# Side-chain swaps in a nanobody against a putative gamma-glutamylcyclotransferase

The starting design is a 115-residue nanobody modelled against helices and loops of its target, a putative gamma-glutamylcyclotransferase from Prolixibacteraceae. All structures and binding effects here are computed predictions, not measurements.

Target: MADPWLFSYGTLSEPEYIQRLLKRLPAYKPGSLEGYGLYQHPGNGYLFVKPQLGSRVEGQLFRVSWRELELIDCWEDVPLYQRELLRIQTGPGQWVEAFVYTQKASNGVPATSENLKRRQEILNDLDSFLESMRRGGFFK

Starting design: QLQLVESGGGLVQAGGSMRLSCAASRNFFFKEMGWHRQAPGKQRELVAKIENERTDYADSVKGRFTISRDNTKNTVYLQMNSLKVEDTAVYYCAARGVKYPEDYWGQGTQVTVSS

Predicted starting complex, target first:
Amino acid sequence: MADPWLFSYGTLSEPEYIQRLLKRLPAYKPGSLEGYGLYQHPGNGYLFVKPQLGSRVEGQLFRVSWRELELIDCWEDVPLYQRELLRIQTGPGQWVEAFVYTQKASNGVPATSENLKRRQEILNDLDSFLESMRRGGFFK
Amino acid sequence: QLQLVESGGGLVQAGGSMRLSCAASRNFFFKEMGWHRQAPGKQRELVAKIENERTDYADSVKGRFTISRDNTKNTVYLQMNSLKVEDTAVYYCAARGVKYPEDYWGQGTQVTVSS
């Protein structure tokens, strides 16, 4: 069974951050998700997507392992976010299926020039997350 | 559905000890977990919180209460020693994920300290 594609549009779309999470940089390429809009949680600045006709979301496709996807589920607050298999456009007439984390019930604000949380805050969140997963036995 | 479930409350004499537990109903990473309490007629107040190894306590409980966390069981504990009548309250577990902005709350467990 082939390794899945992950489509990321927020923190993990940056190679530095996904590399920090997975301790490697997966193969990656750009892609876009049609029919979805990009939104920002007002309290913490993290992003999510939900269906929106006429919109599209730019992001990155990463070739991850199934084990890595389990870790990413934890980082993405599954099941409060849903992991869905959706089609991502990679070029004219070219599509791949990829997993996407969505949050249909949230009422965030449309993302603009989001100034995501500062880089250091994101790195701290990733490091705290990884330490908690280590203490919980995830990496055994 | 993700739920937080408290246990360990009840009746205890002043000067005694009690340990509260709170577990999530499914495997979920919480960035922060903690305990709040609400005495009759008062507003809910923070008692203790923990994020990784960092802990924070209300002044009224420092030195008497200890919060700890077992990530293998996704459980947070509150060890309460040297209990006083003024510690009588409903104790609520609270937790927060990385990306979801709102706290999750348990239903609460009653702690009653008799003199």

Residues are numbered sequentially along each chain, not by antibody convention. In the binder's CDR1, Phe28 lies on the target loop from Asp77 to Leu80, Phe29 meets the helix bearing Phe129, Ser132 and Met133, and Lys31 pairs with Asp125. CDR2 and framework residues Asn71 and Thr72 also line that helix. In CDR3, Val98 rests against target Tyr46 and Trp75, Lys99 forms a salt bridge with Glu76, and the backbone hydrogen-bonds to target Asn44 and Asp77.

## Phenylalanine 28 to glycine

In models of the complex, the phenylalanine 28 to glycine mutant binds about as favorably as the starting design. Packing on the target's Asp77 to Leu80 loop gives way to a faint touch on Cys74, and binder Val98 and Lys99 lose their backbone bonds to Asp77. The contacts do not explain why this costs so little. The starting sequence remains the working design.

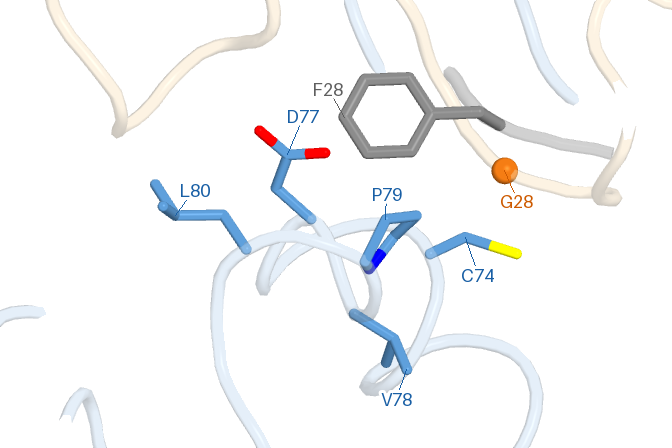
Phenylalanine 28 (old, gray) to glycine (new, orange), with target Cys74 and Asp77 to Leu80 in blue. Dashes in these pictures mark polar contacts in a single prediction; the text follows the consensus of the predictions, so the two can differ.

## Phenylalanine 28 to leucine

Swapping phenylalanine 28 to leucine leaves the predicted stability of the complex about unchanged. The smaller side chain reaches only target Pro79, and binder Asn71 loses some contact with Ser132 and Arg135. An aromatic ring seems dispensable here, but the swap is not kept.

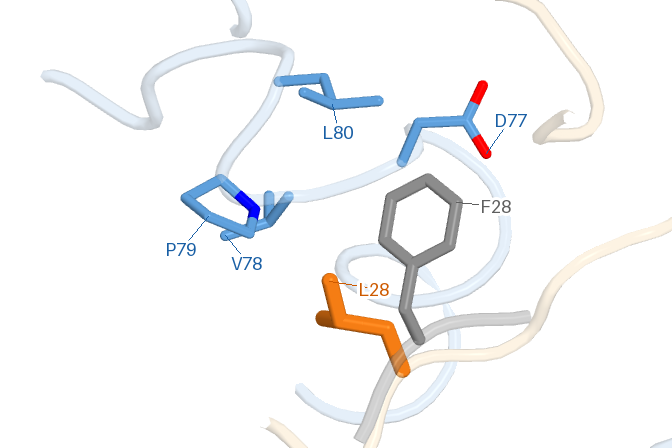
Phenylalanine 28 to leucine, beside target Asp77, Val78, Pro79 and Leu80.

## Lysine 99 to leucine

After the swap of lysine 99 to leucine, predicted affinity is far lower. Lysine lays its long chain against target Tyr46 and Tyr81 and pairs its charge with Glu76. Leucine cannot form that salt bridge, a plausible cause, although the mutant has no reliable pose to inspect. Lys99 stays.

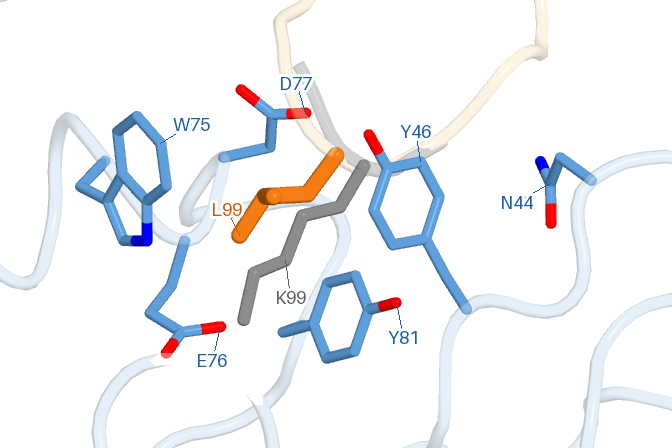
Lysine 99 to leucine, among target Asn44, Tyr46, Glu76, Asp77 and Tyr81.

## Valine 98 to phenylalanine

With valine 98 changed to phenylalanine, the mutant is predicted to outbind the working design. The residue keeps its contact with target Trp75 and its backbone bond to Asp77, and trades Tyr46 for Ser128 and Phe129. The larger ring probably fills the space between Trp75 and Phe129 better, outweighing the packing binder Lys99 loses on Tyr81. Phe98 is carried forward.

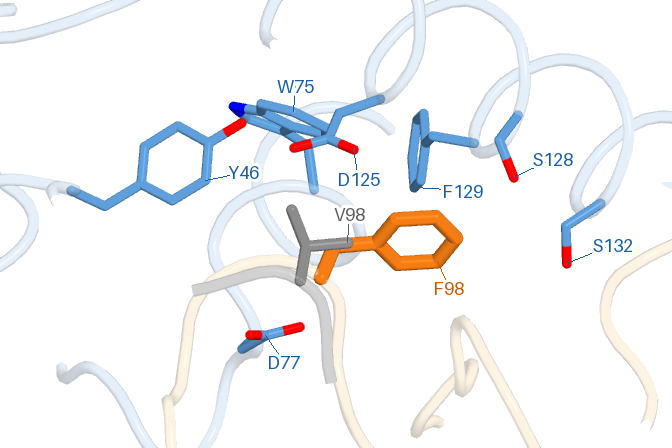
Valine 98 to phenylalanine, with target Tyr46, Trp75, Asp77, Ser128 and Phe129.

## Phenylalanine 28 to tyrosine

In this binder, phenylalanine 28 to tyrosine does not appreciably alter predicted binding. Tyrosine covers the same target loop and adds a hydrogen bond to Asp77, which may only repay the cost of taking both polar groups from water. The working design keeps Phe28.

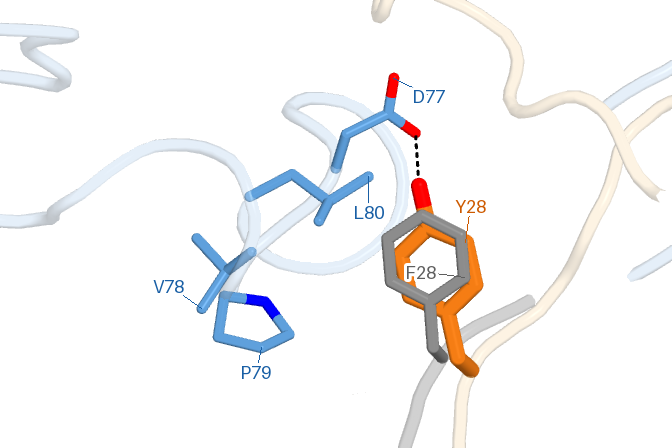
Phenylalanine 28 to tyrosine, against target Asp77 to Leu80.

## Phenylalanine 98 to proline and tyrosine 104 to leucine

Between the working design and the mutant with phenylalanine 98 to proline and tyrosine 104 to leucine, the better predicted binder is the working design, by far. The mutant cannot be placed with confidence and is dropped. Proline lacks both the ring that meets target Trp75 and Phe129 and a backbone NH to offer Asp77. That could explain the loss, but binder Tyr104, which lay on Leu80, changes too.

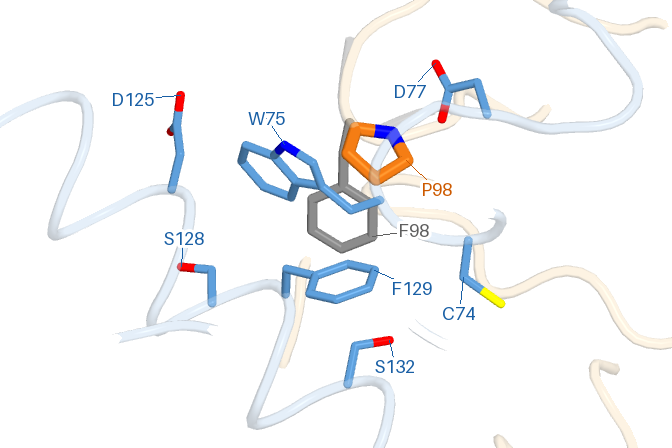
Phenylalanine 98 to proline, with target Trp75, Asp77, Ser128 and Phe129.

## Asparagine 52 to leucine and lysine 99 to arginine

In models of the complex, the mutant combining asparagine 52 to leucine with lysine 99 to arginine binds less favorably than the working design. Leucine packs along the target helix but forfeits hydrogen bonds to Ser128 and Ser132, and binder Asn71 also loses its bonds to Ser132. Arginine retains the salt bridge to target Glu76 and bonds to the Leu47 backbone. The lost serine bonds seem the likelier cause, though neither swap is isolated. Neither is kept.

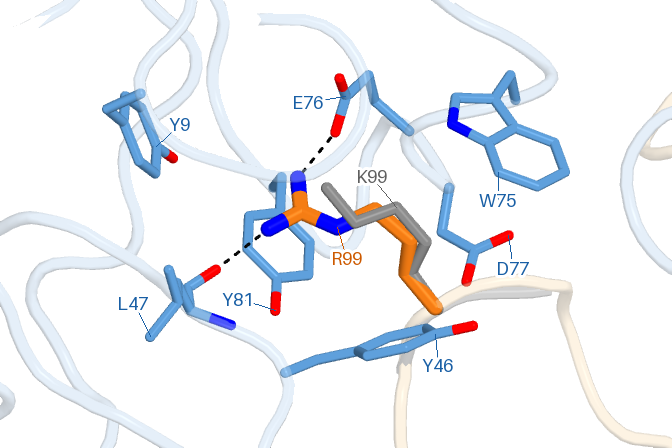
Lysine 99 to arginine, among target Tyr46, Leu47, Glu76, Asp77 and Tyr81.

## Asparagine 52 to tyrosine

Swapping asparagine 52 to tyrosine strongly destabilizes the modelled complex, and no dependable pose emerges. Asparagine's compact amide bonds to target Ser128 and Ser132 beside Glu131, where a bulky ring probably cannot fit. Asn52 stays.

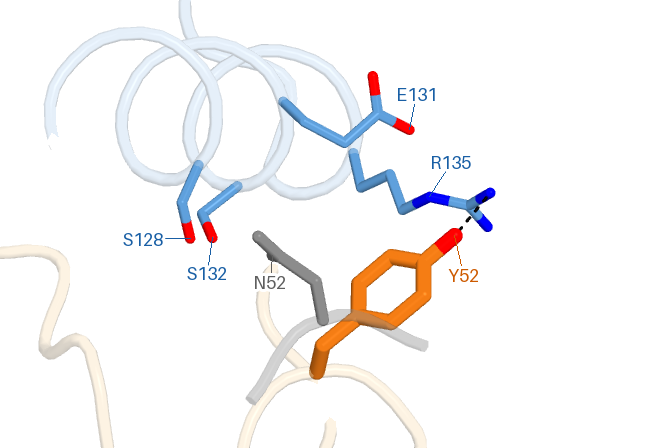
Asparagine 52 to tyrosine, beside target Ser128, Glu131, Ser132 and Arg135.

## Phenylalanine 29 to methionine and aspartate 103 to serine

After the swaps of phenylalanine 29 to methionine and aspartate 103 to serine, predicted affinity is higher. In the working design Phe29 touches target Cys74 and Met133. Methionine settles on Ser132 and Met133, and binder Asn52 gains a bond to Ser132. Position 103 makes no lasting target contact in either form. A flexible chain may suit the helix better, though removing a negative charge near an acidic target could also help. Both swaps are carried forward.

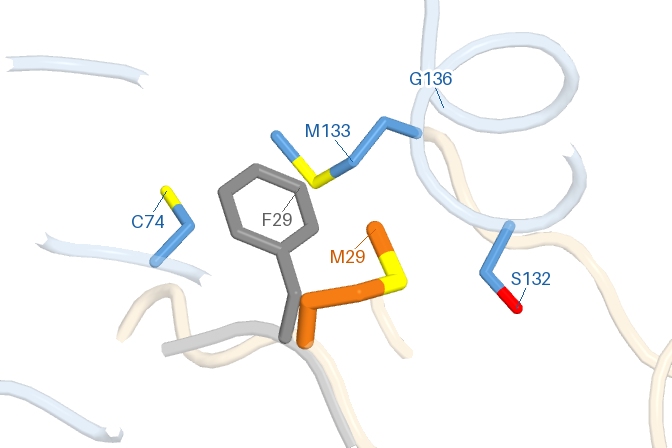
Phenylalanine 29 to methionine, with target Cys74, Ser132, Met133 and Gly136.

## Arginine 26 to glycine

With arginine 26 changed to glycine, the mutant is predicted to roughly match the working design. Arginine only grazes target Pro79 and glycine makes no steady contact, so little seems to be at stake. Arg26 is retained.

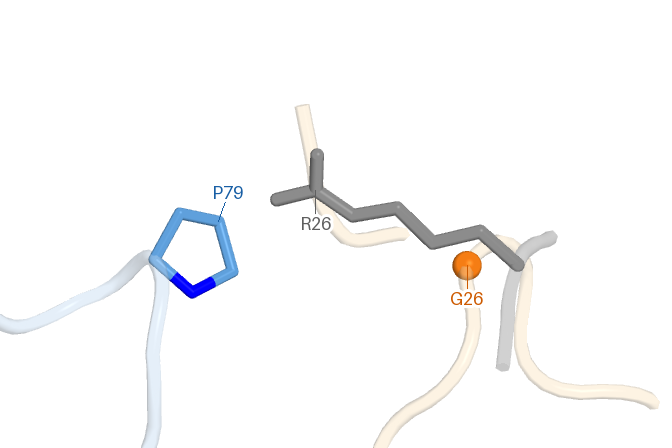
Arginine 26 to glycine, near target Pro79.

## Glutamate 51 to serine and glycine 97 to isoleucine

In this binder, glutamate 51 to serine together with glycine 97 to isoleucine reduces predicted binding. Isoleucine leans on target Asp77, which glycine only brushed, and binder Met29 and Phe98 gain packing. However, position 51 loses its hydrogen bond to target Ser128, binder Asn52 its bond to the Ser132 backbone, and Phe28 its contact with Leu80. The polar losses may dominate, but the two effects cannot be separated. Both swaps are dropped.

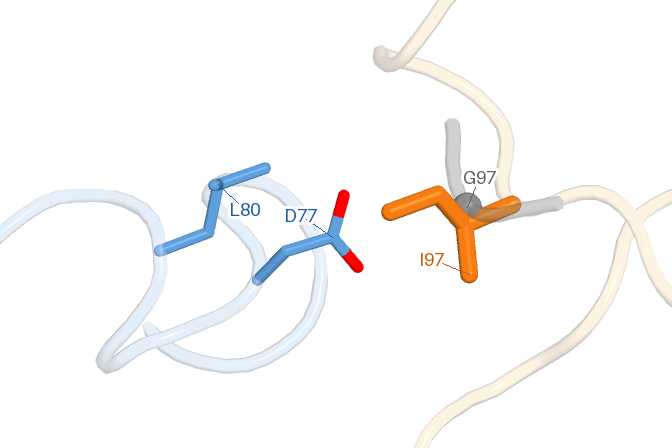
Glycine 97 to isoleucine, beside target Asp77 and Leu80.

## Methionine 29 to phenylalanine and tyrosine 100 to glycine

Between the working design and the mutant with methionine 29 to phenylalanine and tyrosine 100 to glycine, the working design is much the better predicted binder and is retained. The restored Phe29 touches target Cys74, Met133 and Gly136. Position 100 shifts its backbone bond from target Asp77 to Asn44 and leaves Leu80, as do binder Phe28 and Tyr104. Since earlier designs tolerate Phe29, losing Tyr100 is the likelier cause, though it is not tested alone.

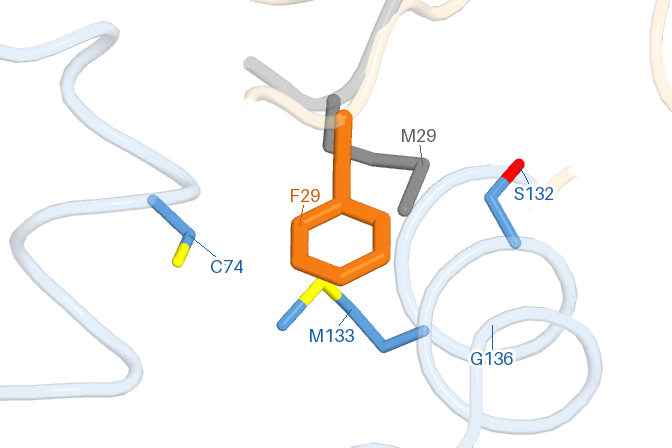
Methionine 29 to phenylalanine, with target Cys74, Ser132, Met133 and Gly136.

## Asparagine 52 to glycine

In models of the complex, the asparagine 52 to glycine mutant binds less favorably than the working design. Its bonds to target Ser128 and Ser132 vanish, along with the bond from binder Glu51 to Ser128. Taken with the leucine and tyrosine mutants, this suggests that the site needs a compact hydrogen-bonding side chain. Asn52 stays.

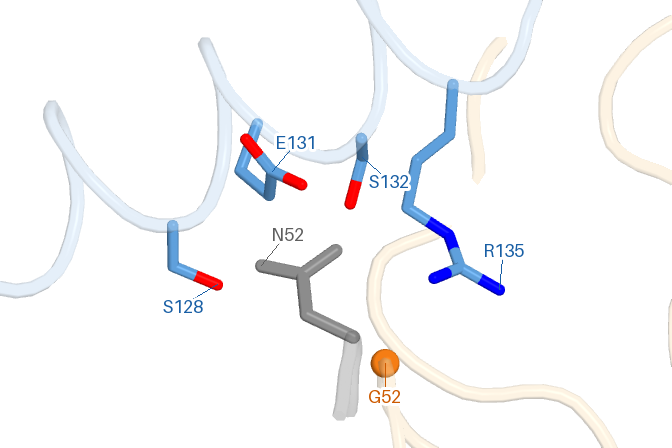
Asparagine 52 to glycine, beside target Ser128, Glu131, Ser132 and Arg135.

## Glutamate 102 to histidine and tyrosine 104 to isoleucine

Swapping glutamate 102 to histidine and tyrosine 104 to isoleucine stabilizes the modelled complex. The contacts do not account for it: neither residue at 102 holds onto the target, and isoleucine only skims target Leu80, where tyrosine packed. Less negative charge on CDR3 is one possible reason. Both swaps enter the working design.

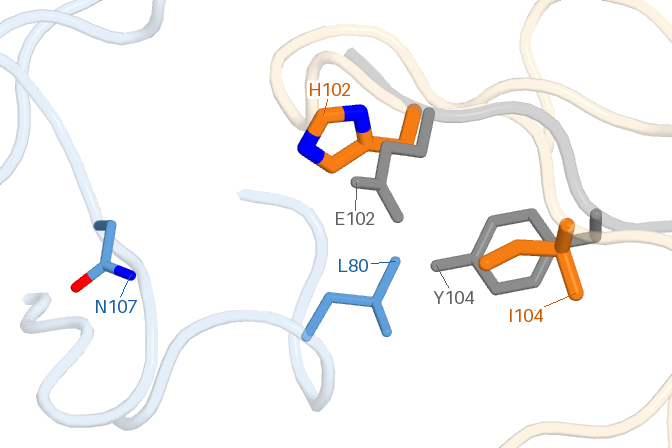
Tyrosine 104 to isoleucine and glutamate 102 to histidine, with target Leu80 and Asn107.

## Glycine 97 to phenylalanine

After the swap of glycine 97 to phenylalanine, predicted affinity is higher. Where glycine hardly reached target Asp77, the ring covers Asp77 and Leu80, while binder Met29 gains contact with Phe129, and Phe98 with Asp125. The added packing apparently outweighs the loss of binder Leu2's contact with Leu80 and Phe98's backbone bond to Asp77. Bulk at 97 is thus unlikely to explain the earlier isoleucine mutant by itself; its branched shape or its partner swap may matter more. Phe97 is carried forward.

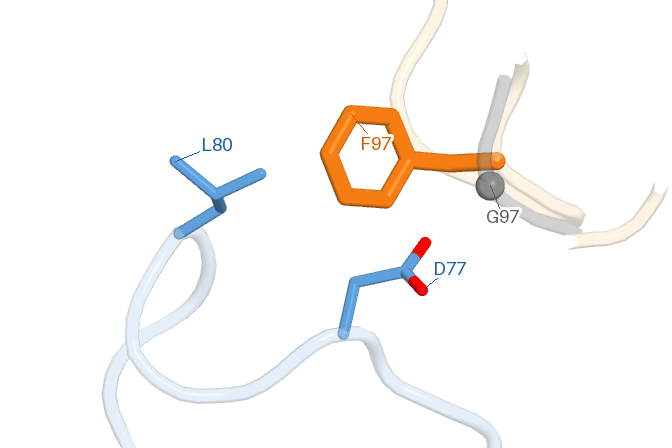
Glycine 97 to phenylalanine, beside target Asp77 and Leu80.

## Glutamate 51 to threonine and proline 101 to histidine

With glutamate 51 changed to threonine and proline 101 to histidine, the mutant is predicted to underperform the working design. Position 51 loses its bond to target Ser128, and position 101 moves from target His41 to Asn44. Binder Glu53 exchanges its salt bridge with Arg135 for a bond to Ser128, while Asn52 picks up Arg135. Both mutants lacking Glu51 fare worse, which suggests it matters, but each carries a second swap. Neither change is kept.

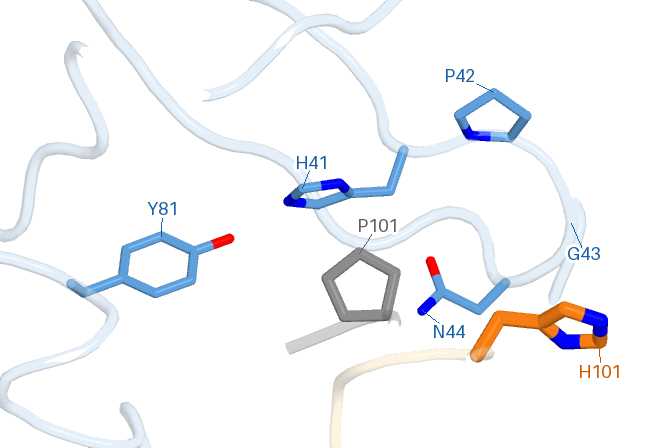
Proline 101 to histidine, with target His41 to Asn44 and Tyr81.

## The final design and what the target favors

The best design overall carries Met29, Phe97, Phe98, His102, Ser103 and Ile104. It is predicted to bind far better than the starting design, and its interface is modelled with confidence.

Final design: QLQLVESGGGLVQAGGSMRLSCAASRNFMFKEMGWHRQAPGKQRELVAKIENERTDYADSVKGRFTISRDNTKNTVYLQMNSLKVEDTAVYYCAARFFKYPHSIWGQGTQVTVSS

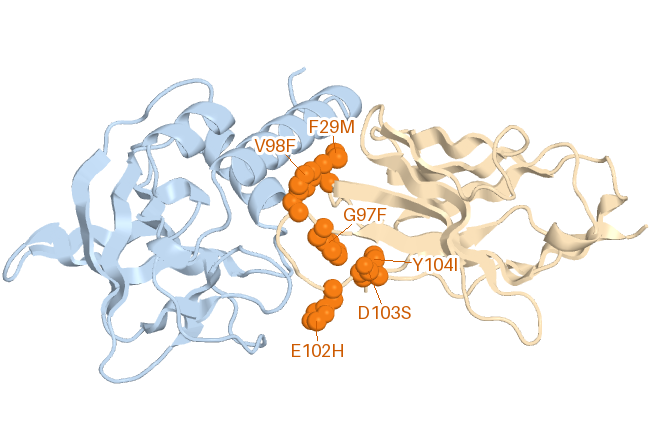
The final complex, with the target pale blue, the binder pale orange and side chains that differ from the start as orange spheres.

The predictions favor an aromatic CDR3 around a positive charge. Binder Phe97 and Tyr100 cover target Leu80, Phe98 spans Trp75 and Phe129, and Lys99 pairs with Glu76, while the CDR3 backbone bonds to Asn44 and Asp77. Against target Ser128 and Ser132 they favor hydrogen bonding, from a compact Asn52 and probably Glu51. A flexible hydrophobic residue at binder position 29 and non-acidic residues at 102 and 103 also look useful, although that evidence comes from paired swaps. Positions 26 and 28 tolerate the changes tried.

The predictions argue against leucine at binder position 99 and against either a bulky ring or glycine at 52. With less certainty, they also disfavor proline at 98, glycine at 100 and a shorter side chain at 51.